Engineer: This site on dynein light chain from Spirotrichea mixes greasy side chains with charges of both signs, across helices and acidic loops. A nanobody has to cover the first without clashing with the second.

The target sequence is MSSSDEEVKEIPLPKNRIRFSDMPKHFQDKAIRLIESASQKHKLDKDLATDIKLTLDKDPILADECGGWHVIVGKSFASAITYQTKAVLFFDLLEGTNKTFLIFKTQ

The starting nanobody is QVQLQESGGGLVQAGGSLRLSCVASGRTSSNFIMVWFRQAPGKERKFVAAISKEYITYAESVKGRFTISRDNAKNTVHLQMNSLKPEDTAVYYCHSDDLDILGQYWGKGTQVTVSS

Predicted complex (target, then binder):
Amino acid sequence: MSSSDEEVKEIPLPKNRIRFSDMPKHFQDKAIRLIESASQKHKLDKDLATDIKLTLDKDPILADECGGWHVIVGKSFASAITYQTKAVLFFDLLEGTNKTFLIFKTQ
Amino acid sequence: QVQLQESGGGLVQAGGSLRLSCVASGRTSSNFIMVWFRQAPGKERKFVAAISKEYITYAESVKGRFTISRDNAKNTVHLQMNSLKPEDTAVYYCHSDDLDILGQYWGKGTQVTVSS
Repeated sequence: MSSSDEEVKEIPLPKNRIRFSDMPKHFQDKAIRLIESASQKHKLDKDLATDIKLTLDKDPILADECGGWHVIVGKSFASAITYQTKAVLFFDLLEGTNKTFLIFKTQ
Repeated sequence: QVQLQESGGGLVQAGGSLRLSCVASGRTSSNFIMVWFRQAPGKERKFVAAISKEYITYAESVKGRFTISRDNAKNTVHLQMNSLKPEDTAVYYCHSDDLDILGQYWGKGTQVTVSS
């Protein structure tokens, strides 16, 4: 099969399971793609969380000018947080090492 | 590849109106969002408004004064700006984010100047 100039090549969303999200669909999907990409680069959860935060804080759509994302990465954790509306995503990435992610903004 | 072209900027008196347009050309998927940003002199770029198939979102500073709309037949997004204030003076940029092809595209910007 070959590509044609008229055909759009789509890249599938990484396999995931949403636990909770109030983000608009486009923003949610973009965060998941960025998180999957970061997950391929880091062995330590601390480094992964740092890379995710820096990446989210620089993205034209997901960022604000002062940053504002908080990132938790792990395999098993609970949380009780207050967060900015339309700015929370709690999900499992079902590729690679199957980690769970919580990202959110405050203020 | 997608190309974005803004138009409709200019000089207008406070209280006046302008209508910006952003024409997208090239191939896109169905899973994309169009966004207006603006950058005032000496300031960082700020979100203004976004439109997708599922939602429209505005920055708080422009709610009730600006309206974003989309003409799917012409692949064009508009930003109707009413009750303009000097604080709205900026270069306005059109931005497209297409998740299905992982494409992010920026226009070159159009200047809006609001005089008092």

Analyst: Every structure and every effect on binding here is a model's prediction, not a measurement. Numbering runs sequentially along each chain, with no antibody scheme. Mutations are always in the binder, and each step is compared with the parent sequence, the best design so far.

Engineer: Thr28 in CDR1 grazes target Val8, and Leu102 in CDR3 rests against target Ile11 and Arg33. What happens with Thr28 to Ile and Leu102 to Arg?

Analyst: The pair is computed to be unfavorable, with no reliable pose. Arginine would put a positive charge beside target Arg33, a plausible cost.

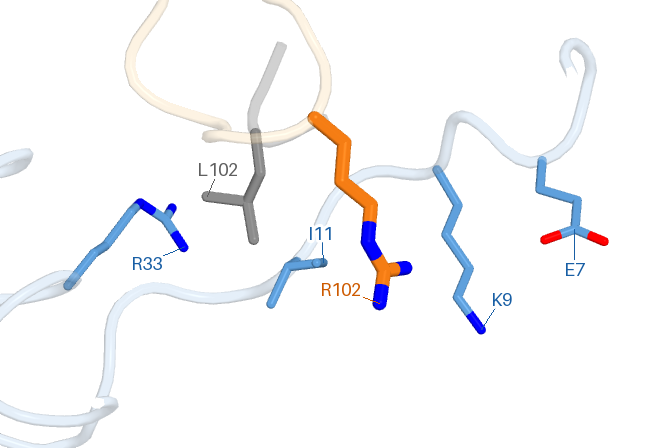
Leu102 to Arg near target Ile11 and Arg33, with the old side chain gray, the new one orange and target residues blue. These views use one predicted model apiece and draw its polar contacts as dashes; the text goes by what most predictions agree on, which may be fewer bonds.

Engineer: Arg27 in CDR1 hydrogen bonds to the target backbone at Asp5 and Glu7 and touches Glu6. What about Arg27 to Glu, with Thr28 to Val?

Analyst: That is computed to be unfavorable, and the placement is uncertain. Glutamate cannot donate those hydrogen bonds, and this acidic stretch may repel it.

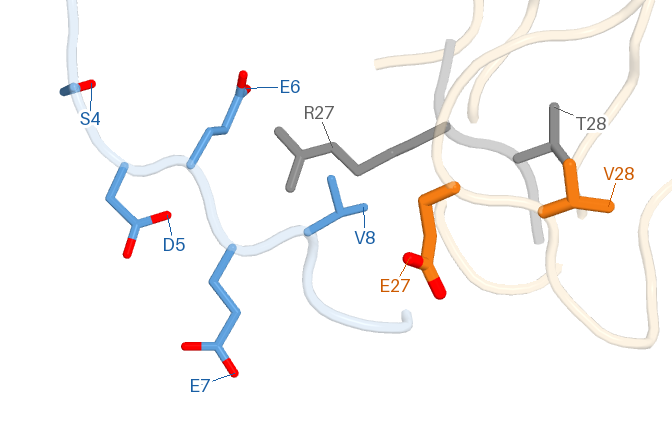
Arg27 to Glu and Thr28 to Val beside target Asp5 through Val8.

Engineer: His95 in CDR3 lies against target Pro60 and Ile61. Suppose we take His95 to Trp and Leu102, by target Ile11 and Arg33, to Phe?

Analyst: Together they are computed to be strongly unfavorable. No dependable complex emerges, so crowding by the larger rings is only a guess.

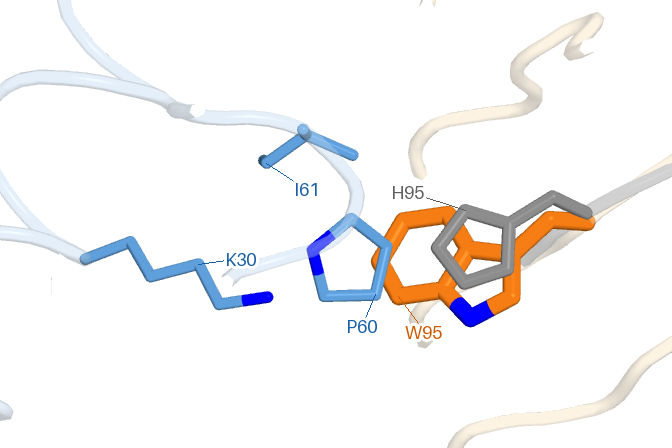
His95 to Trp near target Lys30, Pro60 and Ile61.

Engineer: In CDR3, Asp97 forms a salt bridge with target Lys30 and touches Ile61, close to acidic Asp59. Asp100 lies against target Glu10 and pairs backbones with Ile11. How do Asp97 to Tyr and Asp100 to Arg fare?

Analyst: They are computed to be unfavorable, without a trustworthy pose. Both remove an acid from beside another acid, but losing the salt bridge may outweigh that relief.

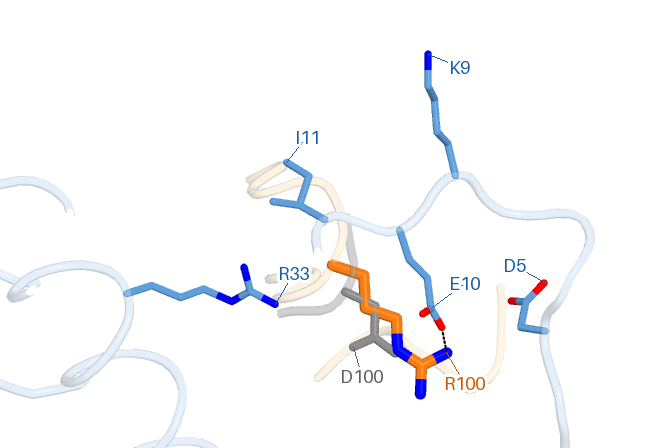
Asp100 to Arg near target Glu10, Ile11 and Arg33.

Engineer: And His95 to Phe, by target Pro60 and Ile61, with Asp97 to Arg, at the bridge to target Lys30?

Analyst: The effect is computed to be very unfavorable, and the binder finds no clear position. Attraction to target Lys30 probably becomes repulsion, though the phenylalanine could contribute.

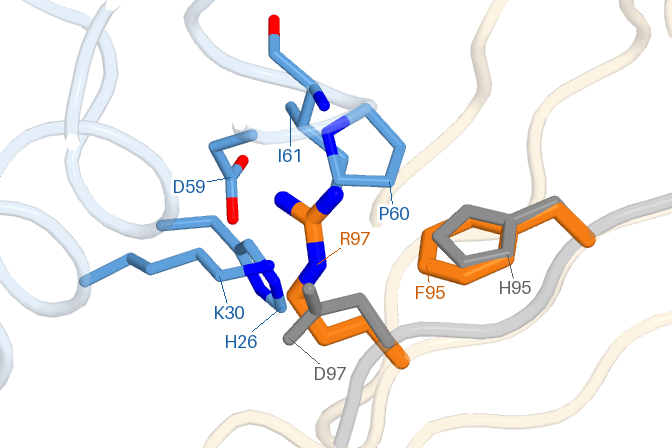
Asp97 to Arg and His95 to Phe, with the designs superimposed, near target Lys30, Asp59, Pro60 and Ile61.

Engineer: Asn31 in CDR1 only brushes target His26, as Ile101 in CDR3 does target Val8, Lys9 and Glu10. What comes of Asn31 to Ser and Ile101 to Trp?

Analyst: This step is computed to be unfavorable and leaves the pose unresolved. Such light contacts don't explain why.

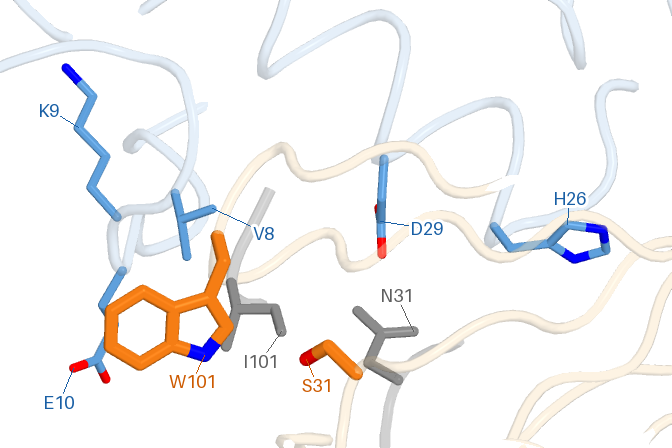
Ile101 to Trp and Asn31 to Ser near target Val8, Lys9, Glu10 and His26.

Engineer: Leu99 in CDR3 nestles against target His26, Asp29 and Lys30, while its backbone hydrogen bonds to Arg33. How about Leu99 to Phe, with Thr28 to Val near target Val8?

Analyst: The combination is computed to be unfavorable, with no credible placement. A rigid ring may fit this helix face poorly, but Val28 is also in step two, so either mutation could be responsible.

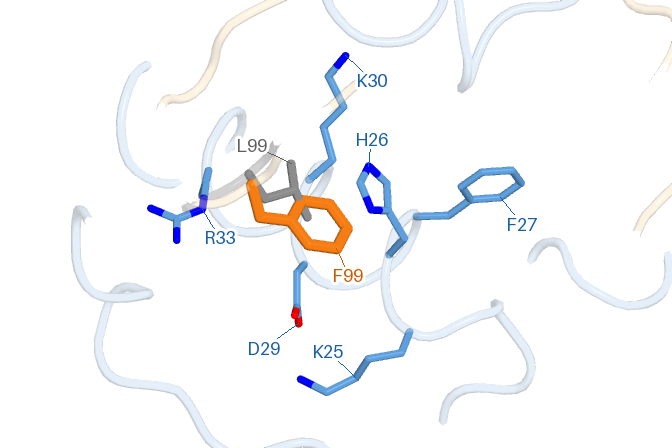
Leu99 to Phe, with the designs superimposed, near target His26, Asp29, Lys30 and Arg33.

Engineer: At those same helix and loop contacts, what of Leu99 to Asp and Ile101 to His?

Analyst: That is computed to be highly unfavorable, and the model settles on no pose. Aspartate gives up hydrophobic contact and would put a charge near target Asp29, which could both hurt.

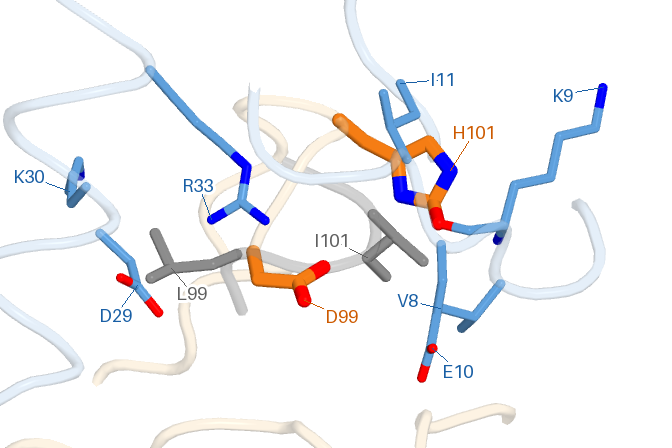
Leu99 to Asp and Ile101 to His near target Glu10, Asp29, Lys30 and Arg33.

Engineer: In CDR2, Lys53 has no lasting target contact, and Tyr55 leans on target Pro24. What do Lys53 to Glu and Tyr55 to Glu do?

Analyst: They are computed to be strongly favorable, and both enter the parent sequence. The pose shifts. Glu55 touches target Pro24, Lys25 and His26 and hydrogen bonds to the backbone of the last two. Helices begin with exposed amide groups that suit a carboxylate, so Glu55 probably caps this one. Glu53 sits near the like charge of target Glu10, though its effect isn't isolated.

Binder Ser30 and Asn31 now engage target Glu10, and binder Phe37 reaches target Ile61. In exchange, binder Ile33 leaves target Phe27, and binder Leu99 loses target His26 and its bond to Arg33.

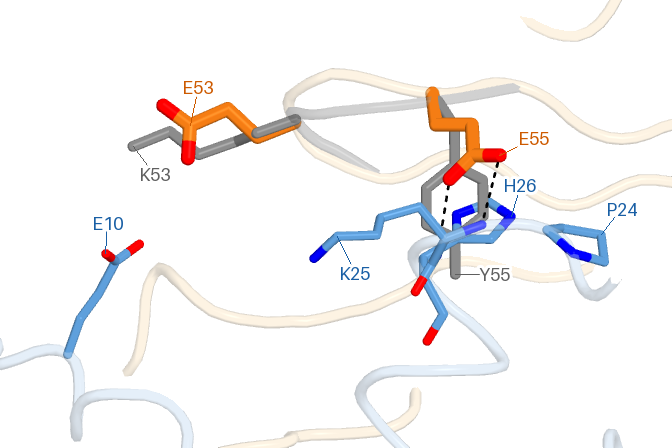
Tyr55 to Glu and Lys53 to Glu, with the designs superimposed, near target Glu10, Pro24, Lys25 and His26.

Engineer: With Glu53 near target Glu10, and Leu102 now against target Arg33 and Leu34, what follows from Glu53 to Gly and Leu102 to Gly?

Analyst: The change is computed to be very unfavorable. Neither glycine holds the target, binder Ser30 and Asn31 lose target Glu10, and binder Ser52 loses its hydrogen bond to target His26. Binder Asp100 and Ile101 gain contacts at target Ile11 and Lys9, but lost leucine packing and looser loops likely matter more.

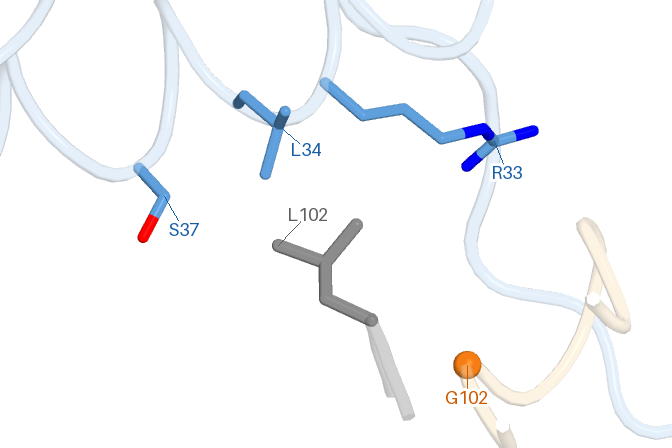
Leu102 to Gly near target Arg33, Leu34 and Ser37.

Engineer: Ser52 in CDR2 touches and hydrogen bonds to target His26, and Asp97 still bridges to target Lys30. What about Ser52 to Tyr and Asp97 to Glu?

Analyst: Those are computed to be highly unfavorable, with no convincing pose. The charge is preserved, so size is the suspect, whether tyrosine's bulk or glutamate's extra reach.

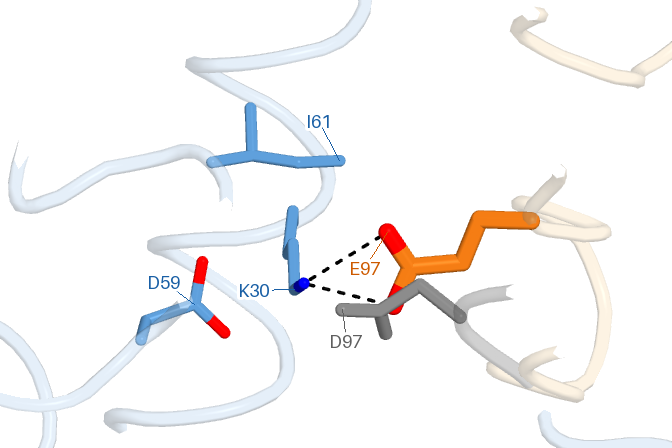
Asp97 to Glu near target Lys30, Asp59 and Ile61.

Engineer: Leu99 now rests on target Lys30. Asp100 touches target Glu10 and Ile11, hydrogen bonding to the latter's backbone. And if we take Leu99 to Ile and Asp100 to Phe?

Analyst: The result is computed to be strongly unfavorable. Ile99 meets target Leu13, Asp29 and Lys30 and bonds to Arg33 through its backbone. Phe100 meets target Glu10 and Pro12 and pairs backbones with Ile11. However, binder Ser30 and Asn31 lose target Glu10, and binder Leu102 loses target Leu34. The new packing seems to come at its neighbors' expense.

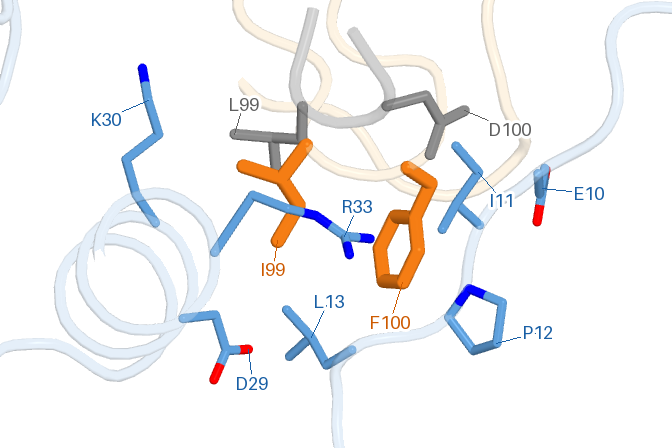
Asp100 to Phe and Leu99 to Ile near target Glu10, Ile11, Pro12, Leu13 and Lys30.

Engineer: How do Thr28 to Tyr, where the threonine skims target Val8, and Asp100 to Glu, at the bond to target Ile11, turn out?

Analyst: They are computed to be unfavorable. Tyr28 finds no stable partner. Glu100 lies against the like-charged target Glu10 and no longer bonds to Ile11, perhaps because it is too long.

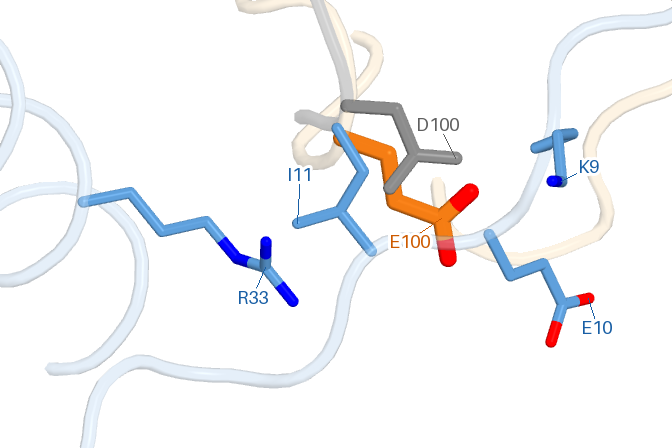
Asp100 to Glu near target Lys9, Glu10, Ile11 and Arg33.

Engineer: In CDR3, Gly103 makes no consistent contact, while Gln104 hydrogen bonds to target Asp59 and touches Pro60. What about Gly103 to Lys and Gln104 to Gly?

Analyst: This pair is computed to be favorable and joins the parent sequence. Neither new residue holds the target, though binder Leu99 gains contact with target Arg33. The contacts don't readily explain the gain; moving the glycine may let the loop settle differently.

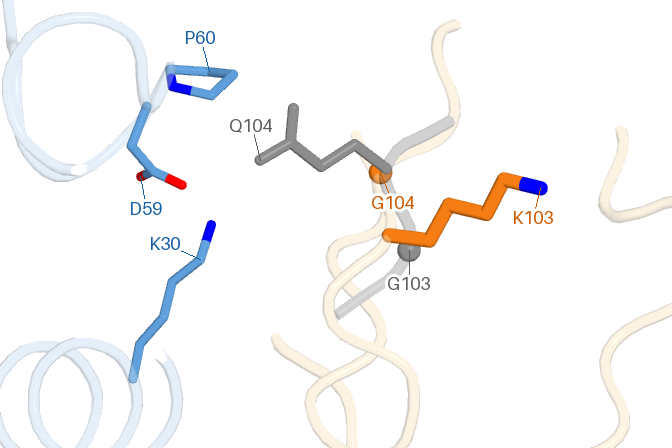
Gln104 to Gly and Gly103 to Lys near target Lys30, Asp59 and Pro60.

Engineer: Glu55 bonds to the target backbone at Lys25 and His26, and Leu102 covers target Arg33 and Leu34. What happens with Glu55 to Gln and Leu102 to Trp?

Analyst: That step is computed to be very unfavorable, leaving no reliable pose. A neutral amide should cap a helix less well, but tryptophan's bulk could equally be the cause.

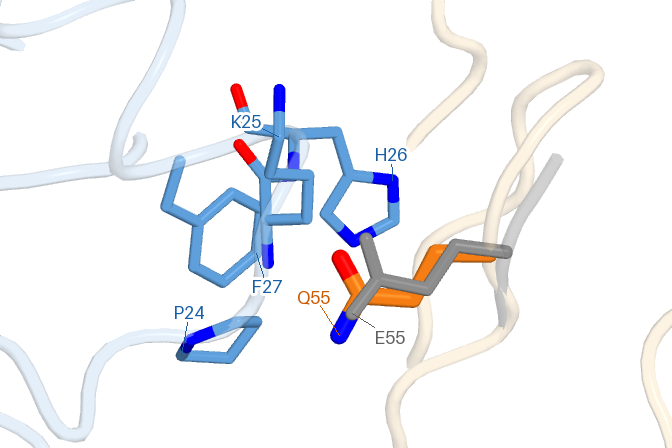
Glu55 to Gln, with the designs superimposed, near target Pro24, Lys25, His26 and Phe27.

Engineer: And Glu55 to Tyr at that helix start, with Asp100 to Asn beside target Glu10 and Ile11?

Analyst: They are computed to be highly unfavorable. Asn100 keeps those contacts and adds a hydrogen bond to the backbone of target Lys9. Tyr55 touches target Lys25 and His26 without bonding to them, and binder Ser52 sits less snugly against that histidine. This points to the lost cap, although the charge at binder position 100 also changes.

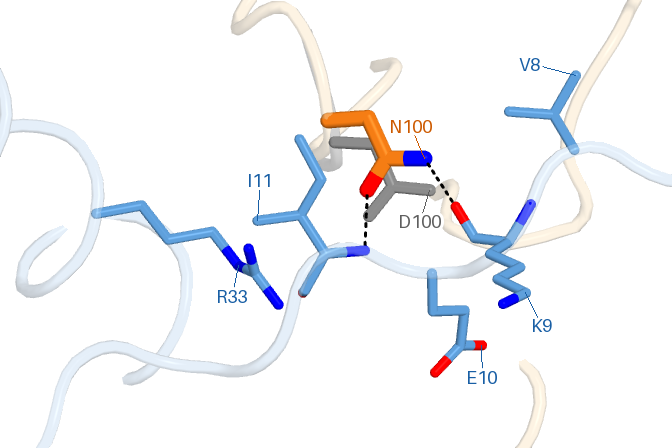
Asp100 to Asn near target Lys9, Glu10 and Ile11.

Engineer: Ile33 in CDR1 and Ser52 both touch target His26, the serine with a hydrogen bond. What do Ile33 to Val and Ser52 to Gln give?

Analyst: The outcome is computed to be strongly unfavorable. Both still touch target His26, but Gln52 lacks the hydrogen bond, which binder Glu55 picks up. Binder Thr57 loses target Phe27, and binder Asn31 loses target Glu10. As with Tyr52, a larger residue may disturb a close fit, though Val33 could share the blame.

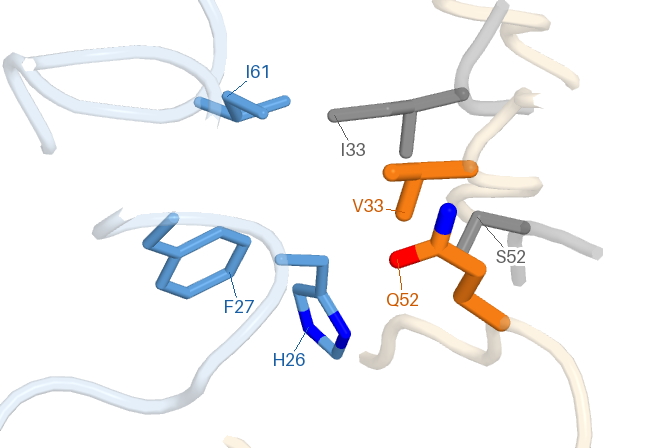
Ile33 to Val and Ser52 to Gln near target His26, Phe27 and Ile61.

Engineer: Which design comes out best overall?

Analyst: The one carrying Lys53 to Glu, Tyr55 to Glu, Gly103 to Lys and Gln104 to Gly. It is computed to be far more favorable than the start, with a confidently predicted interface.

Its sequence is QVQLQESGGGLVQAGGSLRLSCVASGRTSSNFIMVWFRQAPGKERKFVAAISEEEITYAESVKGRFTISRDNAKNTVHLQMNSLKPEDTAVYYCHSDDLDILKGYWGKGTQVTVSS

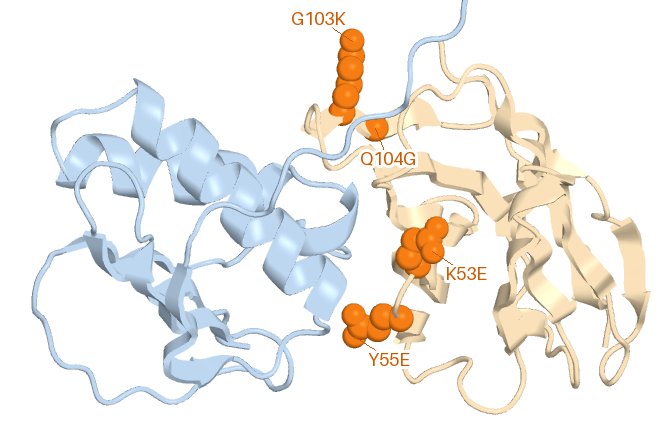
The whole final complex, with the target pale blue, the binder pale orange and side chains that differ from the start as orange spheres.

Engineer: What does this target want from a binder?

Analyst: The predictions favor a carboxylate at binder position 55 for the backbone of target Lys25 and His26, with small hydroxyl residues, Ser52 and Thr57, bonding to that histidine. They favor short acids in CDR3, with Asp97 facing target Lys30 and Asp100 at target Ile11. Binder Ser30 and Asn31 engage target Glu10, and framework Lys46 forms a salt bridge with target Glu65.

The hydrophobic contacts come from binder Leu99 and Leu102 along target Lys30, Arg33 and Leu34, binder Phe47 and Ala50 on target Phe27, and binder Val35, Phe37 and Trp106 around target Pro60 and Ile61.

The predictions lean against enlarging binder position 52, putting bulkier rings at 95, or replacing Glu55, the two aspartates or the two leucines, even with close relatives. Since every step pairs two mutations, these preferences remain inferences.